What a nanobody needs to bind a DUF2577 domain-containing protein

The target is a DUF2577 domain-containing protein from an unclassified Sporosarcina.

Target sequence: MLDIIKRNALKGVNASGPVELIGAVVTQAPPDLAIQLKNDSKLPIPKEIIIVAEHLTRHERKVQIKSSDIKGFTMSADNHVHGYEAIDMTEAEVTFLDELKAGDEVLVTALQGGQTYYIADRVVRYE

Starting nanobody, numbered sequentially along the chain: QVQLQESGGGLVQAGDSLRLSCTTSGSGFRIILTGWFRQAPGEEREFGASIHWGGATYYADSVKGRFTISRDNAKNTVYLQMNSLKAEDTAVYYCAALGYSRGGPNKPYDYWGQGTQVTVSS

Co-folded model of the target and the binder:
């Protein structure tokens, strides 16, 4: 009886696909991204079964930039210099350049029983 | 349990070819990747090549262009075709698989064969 109940409970948990985070190291940088899990597994995980959180990629964002604390002067023209005290850019783009590199440490989880691996974050150790 | 059995190793001359085989048996597991590592005397075990169950292949730089990994799903066998062999390829070649237990924890496990010796004489 107990073994049957335990097996059924484990089947229910495994069917839900519980998430475990695993440490890994990037072994090849994008575009041919590969990672090595920091467990007893030695086979590298290849790009075809990796998805990456977008903030770990080279990407762009549109932003507004407004500041009333920026001061400066225009270039001199016709014996005049003008001060300005604000910036109001209604549409600017920011490009994030710090994508994954070989040697980066990351936190990863396996999805769908190991058919897809999600890289959630780059991490550091202070030692 | 999953068991891996290598075959096809041996002694060959530089420039020759060999094909290694790795047959997987057992039940209760879902195999995601199967691949080959090698270990030369006095060196650490080094990744060579792997193949995903869906057919995608991956190679270490040291073997790209000379080695080809393939699989025959009907035979549960993964092959490593090694061409243009060099003395530097002398090593014990290990088959390895990454898989998940069916009905067990969502945690990857590695499985290893016992290795097959490849010796390349010049």
């Amino acid at each position: 009886m107990l073994d049957i109940i335990k097996r059924n409970a484990l089947k229910g948990v495994n069917a839900s696909g519980p998430v475990e985070l695993i440490g890994a190291v990037v072994t090849q940088a994008p575009p041919d991204l590969a990672i090595q899990l920091k467990n007893d597994s030695k086979l590298p995980i290849p790009k075809e079964i990796i998805i990456v959180a977008e903030h770990l990629t080279r990407h762009e964002r549109k932003v507004q930039i407004k500041s009333s604390d920026i001061k400066g002067f225009t270039m001199s023209a016709d014996n005049h210099v003008h001060g300005y005290e604000a910036i109001d850019m209604t549409e600017a783009e920011v490009t994030f350049l710090d994508e994954l590199k070989a040697g980066d440490e990351v936190l990863v989880t396996a999805l769908q029983g190991g058919q897809t691996y999600y890289i959630a974050d780059r991490v550091v150790r202070y030692e | 349990q999953v068991q891996l059995q290598e075959s096809g190793g041996g002694l060959v001359q530089a420039g020759d070819s060999l094909r290694l085989s790795c047959t997987t048996s057992g039940s209760g597991f879902r195999i995601i990747l199967t691949g080959w590592f090698r270990q030369a005397p006095g060196e650490e075990r080094e990744f060579g090549a792997s193949i995903h169950w869906g057919g995608a292949t991956y190679y270490a730089d040291s073997v790209k262009g000379r080695f080809t990994i393939s699989r025959d799903n009907a035979k549960n066998t993964v092959y490593l075709q090694m061409n243009s062999l060099k003395a530097e390829d002398t090593a014990v070649y290990y088959c390895a698989a990454l898989g998940y237990s069916r009905g067990g924890p969502n945690k990857p496990y590695d499985y290893w064969g016992q290795g097959t010796q490849v010796t390349v004489s010049s």

Every structure and every change in binding described here is computed by a model that judges predicted interfaces; none of it is measured.

Q: Take the starting nanobody as the incumbent and make three edits, I32V/L33N/L98F, two in the first binding loop (CDR1) and one in the third (CDR3). Is predicted binding to the target diminished in this design?

A: Yes, and by a large margin, so the incumbent stays. In the incumbent, binder Ile32 rests against target Gly114, Leu33 against target Leu43 and Pro46, and Leu98 against target Leu43. With the edits, the model no longer settles on a believable way for the two proteins to meet. Asn33 puts a polar side chain where a greasy one met greasy neighbors, which probably hurts, but three edits came together and the blame cannot be divided.

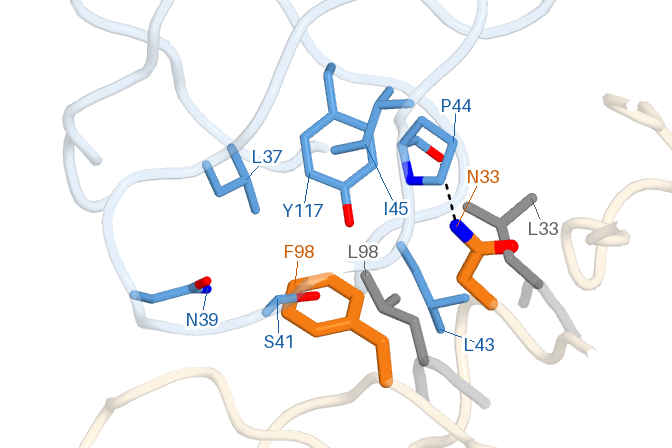
Close-up of L33N and L98F near target residues Leu43, Ile45 and Tyr117, with the old side chains gray, the new ones orange and the target's residues blue. The close-ups each come from a single predicted structure, whose polar contacts are dashed; some don't hold up in repeat predictions, and the text doesn't count them.

Q: Next comes L33K/A97S/D110N, one edit in CDR1 and two in CDR3. Would this design be a stronger or a weaker candidate for binding the target?

A: Much weaker, by prediction, and the incumbent is kept. Leu33 packs against target Leu43 and Pro46, Ala97 sits close to target Leu43, and Asp110 hydrogen-bonds to target Ser41 and to the backbone of target Lys42. None of these contacts can be relied on in the new design, whose placement on the target is uncertain. A charged lysine is a poor match for the oily Leu43, a likely contributor, though the other two edits may share the fault.

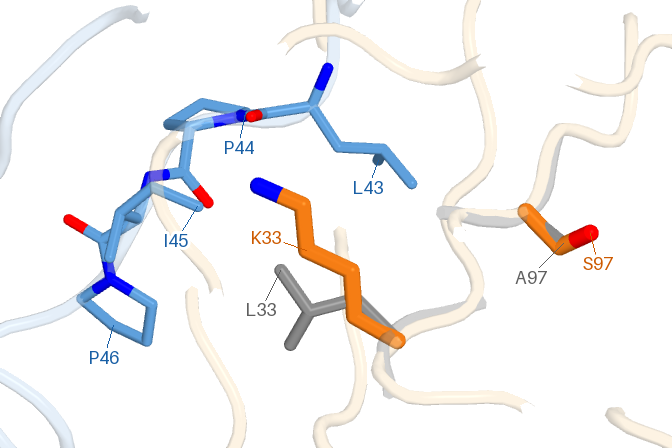
Close-up of L33K and A97S, laid onto the earlier design's pose, near target residues Leu43, Pro44, Ile45 and Pro46.

Q: Two edits now fall in or beside the second binding loop (CDR2): H52Y/Y58V. Does predicted binding survive them intact?

A: Yes, and it improves, so this design becomes the incumbent. Tyr52 packs on target Ile49, just as His52 did. Position 58 changes more: Tyr58 packed on target Pro46 and Glu48 and hydrogen-bonded to Glu48, whereas Val58 packs on target Pro44 instead. Elsewhere, Asp110 adds a hydrogen bond to the backbone of target Ser41 and packs on target Asp40, while Leu98 lets go of target Leu43. The larger aromatic ring at 52 may suit Ile49 better, but the pair was tried only together.

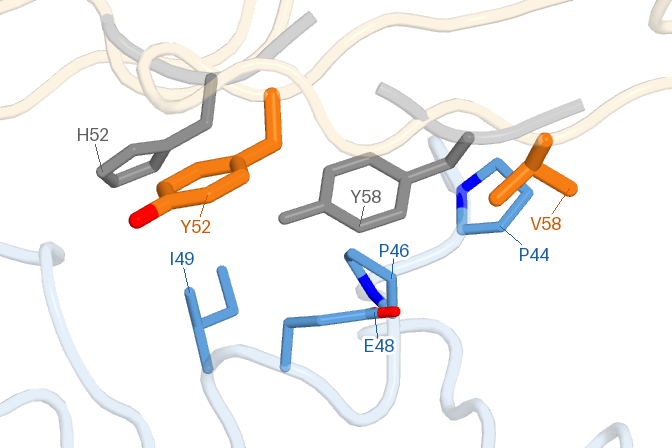
Close-up of H52Y and Y58V near target residues Pro44, Pro46, Glu48 and Ile49.

Q: A single edit in CDR1, I32N, is made on the new incumbent. Label it as gain, loss or neutral with respect to predicted binding.

A: Loss, a plain one, and the edit is not kept. Ile32 packs on target Gly114; Asn32 only grazes target Gly114 and Gln115. Leu33 next door also gives up target Leu43, and Asp110 loses its hydrogen bond to the backbone of target Ser41, though Ala96 now packs on Leu43. The likely reason is that asparagine brings polarity to this spot without gaining a hydrogen bond to pay for it.

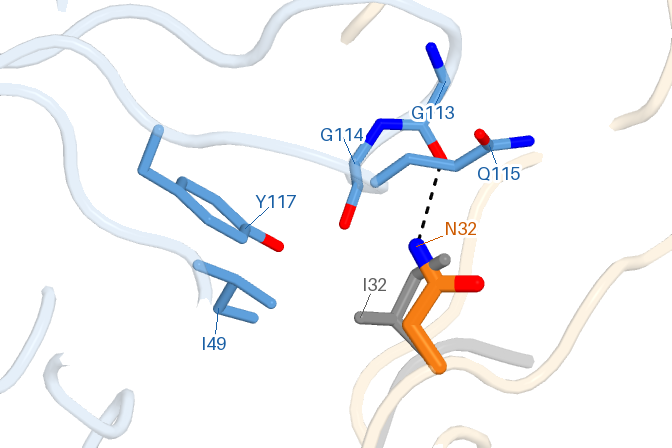
Close-up of I32N near target residues Ile49, Gly113, Gly114, Gln115 and Tyr117.

Q: The same position is tried again with a different side chain, I32P. Is predicted binding diminished in this design?

A: No; it is enhanced, and I32P is carried forward in the new incumbent. Pro32 itself has only light contact with target Gly114 and Gln115. The gains appear beside it: Arg30 hydrogen-bonds to target Gln115 through both its backbone and its side chain, and Leu33 now packs on target Ile49 rather than Leu43. There are costs too, as Ala56 leaves target Glu48 and Tyr100 loses its hydrogen bond to target Tyr117. Proline is nonpolar, so it avoids asparagine's unpaid polarity, but the contacts do not fully explain why it beats isoleucine.

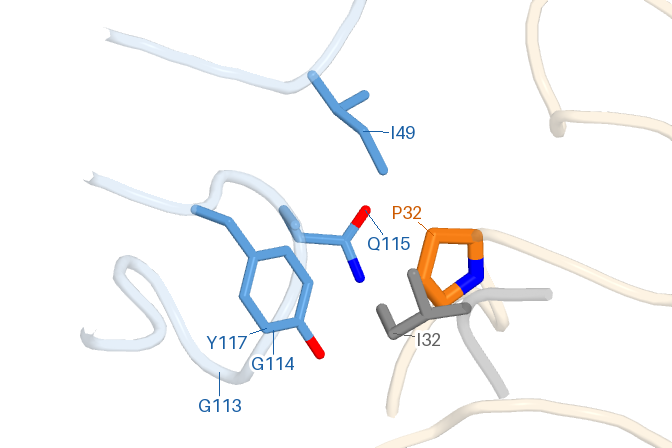
Close-up of I32P near target residues Ile49, Gly113, Gly114, Gln115 and Tyr117.

Q: Three edits follow, L33I/G35R in and around CDR1 and L98Y in CDR3. Would this design be a stronger or a weaker candidate?

A: Far weaker, the model expects, and the incumbent stands. There, Leu33 packs on target Ile45, Pro46 and Ile49, Gly35 lies near target Leu43, and Leu98 packs on target Leu37 and Ile45. After the edits no trustworthy placement emerges. Arginine is large and charged where glycine left room beside a greasy leucine, so it is a reasonable suspect, but nothing here separates it from the other two.

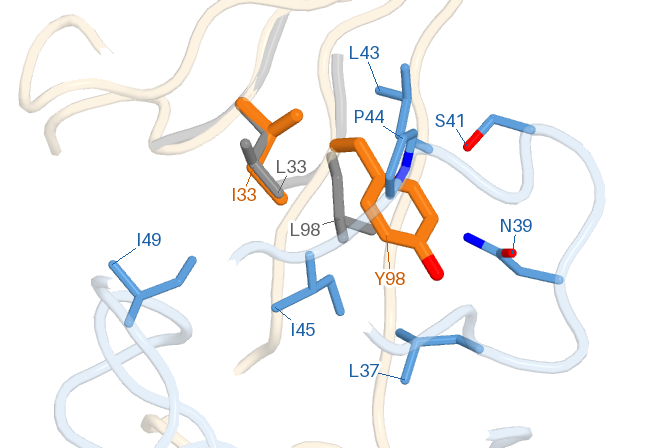
Close-up of L33I and L98Y, laid onto the earlier design's pose, near target residues Leu37, Leu43, Ile45 and Ile49.

Q: Now G35N/Y52Q/A96V, touching all three loop regions. Does predicted binding survive intact?

A: No, it weakens severely, and the edits are dropped. Tyr52 packs on target Pro46, Glu48 and Ile49, while Gly35 and Ala96 both sit lightly against target Leu43. The edited design has no dependable pose in which to look for replacements. Glutamine gives up the aromatic ring that covered Pro46 and Ile49, which may matter, yet the two changes near Leu43 could be just as much to blame.

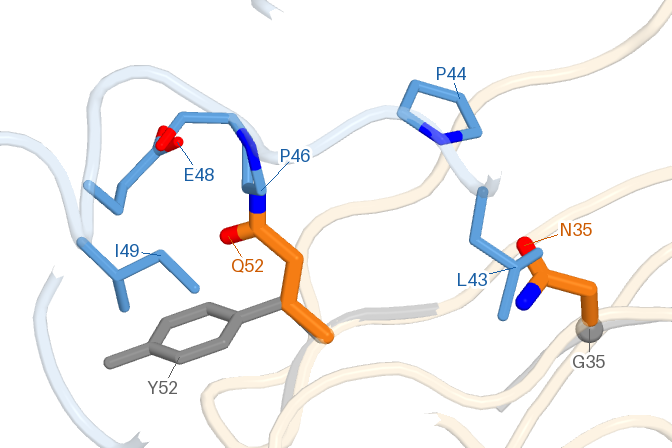
Close-up of G35N and Y52Q, laid onto the earlier design's pose, near target residues Leu43, Pro46, Glu48 and Ile49.

Q: Three CDR3 edits are combined, A97F/P108L/D110T. Label this design as gain, loss or neutral for predicted binding.

A: Loss, and a large one; the incumbent is unchanged. Asp110 had hydrogen bonds to target Asn39 and Ser41 and to the backbone of target Asp40 and Ser41; Thr110 merely brushes that stretch. Leu108 keeps target Ile22 and Tyr117 but not Leu37 or Ala110, and its backbone gains a hydrogen bond to target Glu20. Phe97 finds no lasting contact, and a salt bridge from binder Arg45 to target Asp40 disappears. Losing the charged side chain at 110, with its hydrogen bonds, is the most visible damage, though not proof of cause.

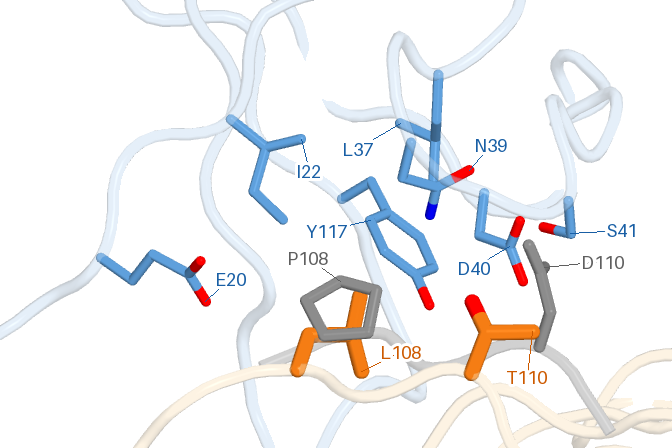
Close-up of P108L and D110T near target residues Glu20, Ile22, Asn39, Asp40, Ser41 and Tyr117.

Q: P108L returns in other company: L33M/Y52V/P108L. Is predicted binding to the target diminished?

A: No, it is essentially undiminished, but with no gain the incumbent stays. Met33 packs on target Leu43, where Leu33 had touched Ile45, Pro46 and Ile49. Val52 keeps Pro46 and Ile49 and drops Glu48. Leu108 keeps only target Tyr117. Pro32 now packs on target Gly114 and Gln115, while the salt bridge from binder Arg45 to target Asp40 is lost. All three replacements are nonpolar, which may be why the greasy surface accepts them as a group.

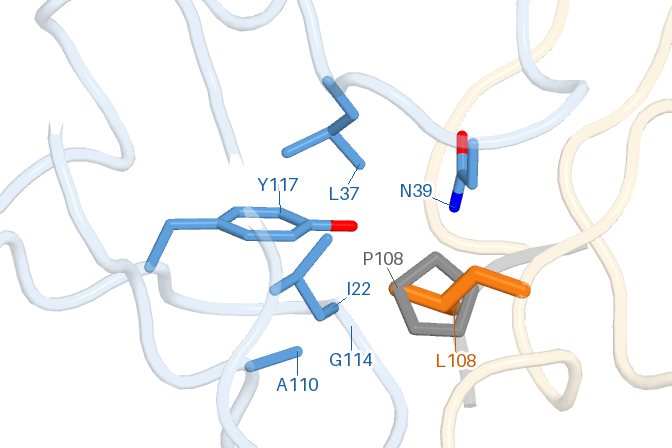
Close-up of P108L near target residues Ile22, Leu37, Ala110 and Tyr117.

Q: V58H, beside CDR2, is joined by two CDR3 edits, giving V58H/G104H/P105R. Would this design be a stronger or a weaker candidate?

A: Stronger, it seems, and all three edits enter the incumbent. His58 packs on target Pro46 and hydrogen-bonds to target Glu48, replacing Val58's packing on Pro44. Positions 104 and 105 have no steady contact with the target before or after. The whole pose shifts: Leu33 trades target Ile45 and Ile49 for Leu43, Phe37 trades target Ser41 for Lys42, and Ala56 packs on Glu48. A polar histidine suits acidic Glu48, a plausible source of the gain, but the edits were not tested apart.

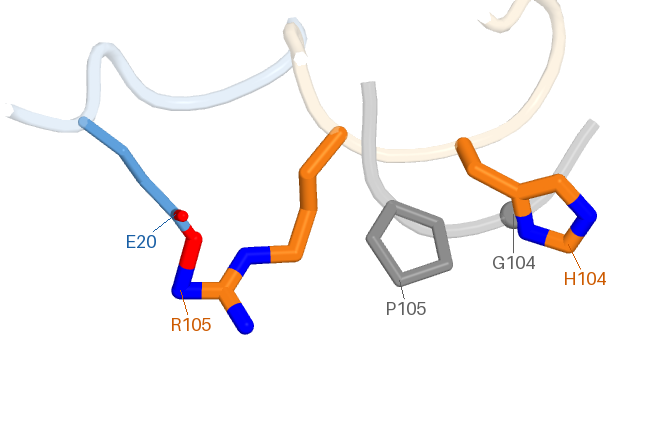
Close-up of G104H and P105R near target residue Glu20.

Q: On this incumbent, R30V/S50W edits CDR1 and CDR2. Does predicted binding survive intact?

A: No, it weakens greatly, and the incumbent is retained. Arg30 hydrogen-bonds to target Gln115 through its backbone, and Ser50 lies just beside target Leu43. The new design yields no credible pose. Tryptophan is far bulkier than serine and may not fit beside Leu43, but R30V came with it, so this remains a suspicion.

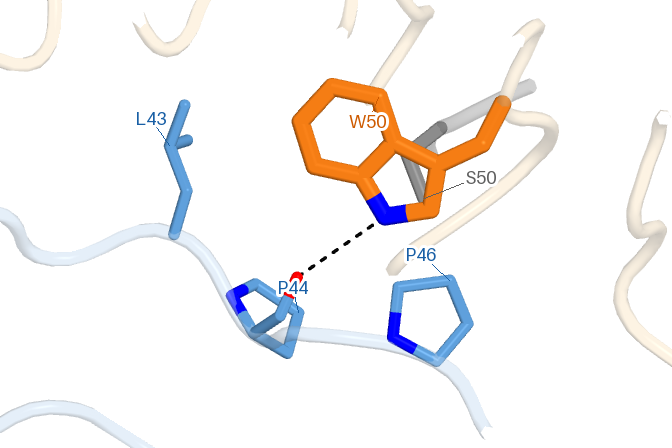
Close-up of S50W near target residues Leu43, Pro44 and Pro46.

Q: The proline in CDR1 is replaced alone, P32S. Gain, loss or neutral for predicted binding?

A: Loss, a plain one, so Pro32 stays. Ser32 has only light contact with target Ile49, Gly114 and Gln115, much as proline did with the last two. The listed change is next door, where Leu33 no longer packs on target Leu43. As with asparagine here, a polar side chain arrives without a hydrogen bond to the target, which probably counts against it.

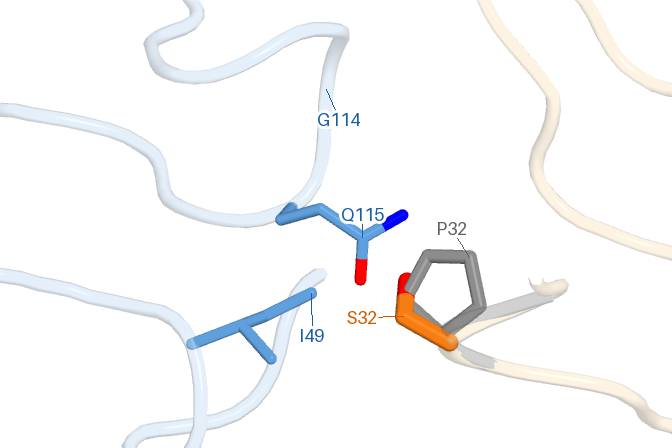
Close-up of P32S near target residues Ile49, Gly114 and Gln115.

Q: R105Y changes one CDR3 residue. Is predicted binding diminished in this design?

A: No; it is about the same, and the incumbent keeps Arg105. Arg105 has no steady partner, whereas Tyr105 packs on target Pro18 and Glu20. Yet Leu98 loses its packing on target Tyr117. The new contact may simply be offset by the lost one.

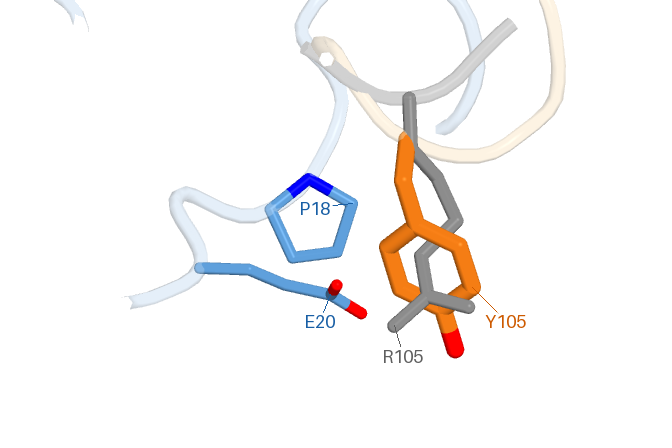
Close-up of R105Y near target residues Pro18 and Glu20.

Q: Three CDR1 edits come together, R30L/L33N/G35A. Would this design be a stronger or a weaker candidate?

A: Much weaker, by prediction, and it is set aside. Asn33 hydrogen-bonds to the backbone of target Gly114 and Gln115, but Leu33's packing on target Leu43 and Pro46 is gone. Leu30 holds nothing steadily, so Arg30's backbone hydrogen bond to Gln115 is lost, while Ala35 packs on Leu43. The pose shifts, and Tyr52 leaves target Glu48 for Pro46 and the backbone of Pro44. New hydrogen bonds apparently do not repay the lost greasy packing, though the edits are not separated.

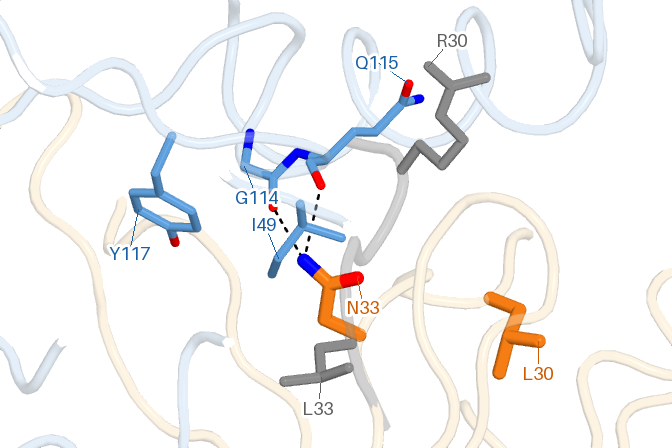
Close-up of R30L and L33N, with the old binder laid onto the new pose, near target residues Ile49, Gly114, Gln115 and Tyr117.

Q: Leu33 is now changed by itself, L33Q. Does predicted binding survive intact?

A: No, it weakens drastically, and Leu33 is kept. Leucine packs on target Leu43 and Pro46; with glutamine the model finds no convincing pose at all. Because this edit stands alone, the loss belongs to it. The likely reason is polarity: glutamine is a poor partner for a greasy patch.

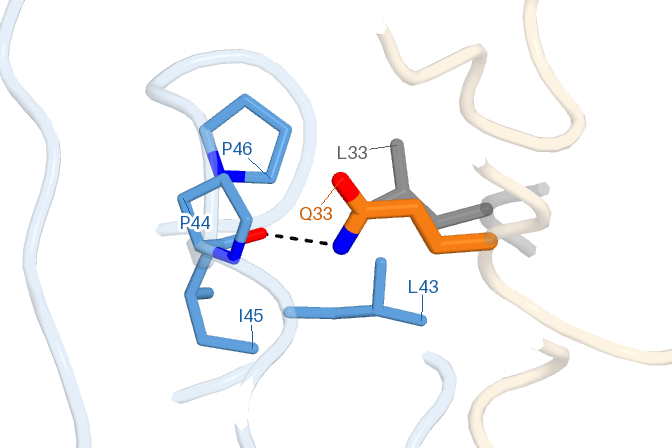
Close-up of L33Q near target residues Leu43, Pro44, Ile45 and Pro46.

Q: F29Y adds a hydroxyl to an aromatic ring in CDR1. Gain, loss or neutral for predicted binding?

A: Neutral, so the incumbent does not change. Both Phe29 and Tyr29 have only glancing contact with target Gln115. With so little contact either way, a small change in polarity probably has little to act on.

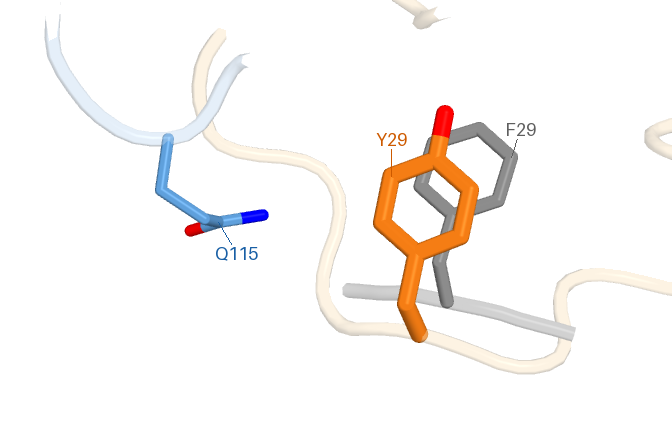
Close-up of F29Y near target residue Gln115.

Q: Finally, Y52L replaces the CDR2 tyrosine alone. Is predicted binding diminished?

A: No, it is roughly unchanged, and the incumbent keeps Tyr52. Tyr52 packs on target Glu48 and Ile49; Leu52 covers both and Pro46 as well. Pro32 gains packing on target Gln115, while Leu33 gives up Leu43. A sizeable nonpolar side chain seems enough here, with or without an aromatic ring.

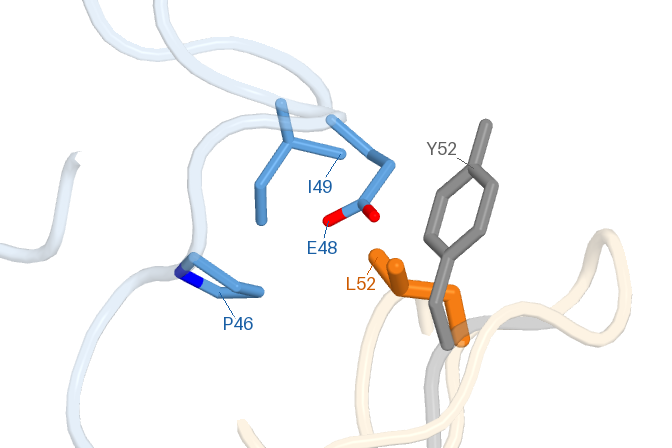
Close-up of Y52L near target residues Pro46, Glu48 and Ile49.

The best design overall is the one reached with V58H/G104H/P105R. It differs from the starting nanobody by I32P, H52Y, Y58H, G104H and P105R, and its predicted binding is far better than the start's.

Final nanobody sequence: QVQLQESGGGLVQAGDSLRLSCTTSGSGFRIPLTGWFRQAPGEEREFGASIYWGGATHYADSVKGRFTISRDNAKNTVYLQMNSLKAEDTAVYYCAALGYSRGHRNKPYDYWGQGTQVTVSS

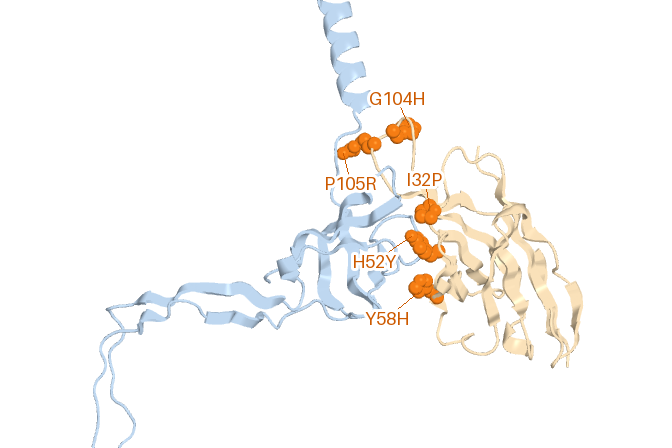
The whole final complex, with the target pale blue, the binder pale orange and the side chains that differ from the start shown as orange spheres.

What does this target want from a binder? The predictions favor a greasy center built on binder position 33, facing target Leu43 and Pro46. Leucine serves there; glutamine alone ruins the pose, asparagine and lysine appear only in failing groups, and methionine is tolerated in one neutral group. Position 32 favors proline over isoleucine, asparagine and serine. Position 52 favors a nonpolar or aromatic side chain against target Ile49: tyrosine and leucine look equivalent, while glutamine appears only in a failing group.

At the edges, polar partners matter more. His58 pairs with target Glu48 in the best design, though its share of the gain is unproven. Asp110 reaches target Ser41 and nearby backbone, and both groups that replaced it lost heavily, so keeping it is the cautious choice. The same caution favors small residues at 35, 50, 96 and 97, near target Leu43, where every replacement came in a losing group. Positions 29 and 105 look more permissive. Above all, the predictions advise against placing polar or charged side chains on the greasy patch around Leu43 and Pro46.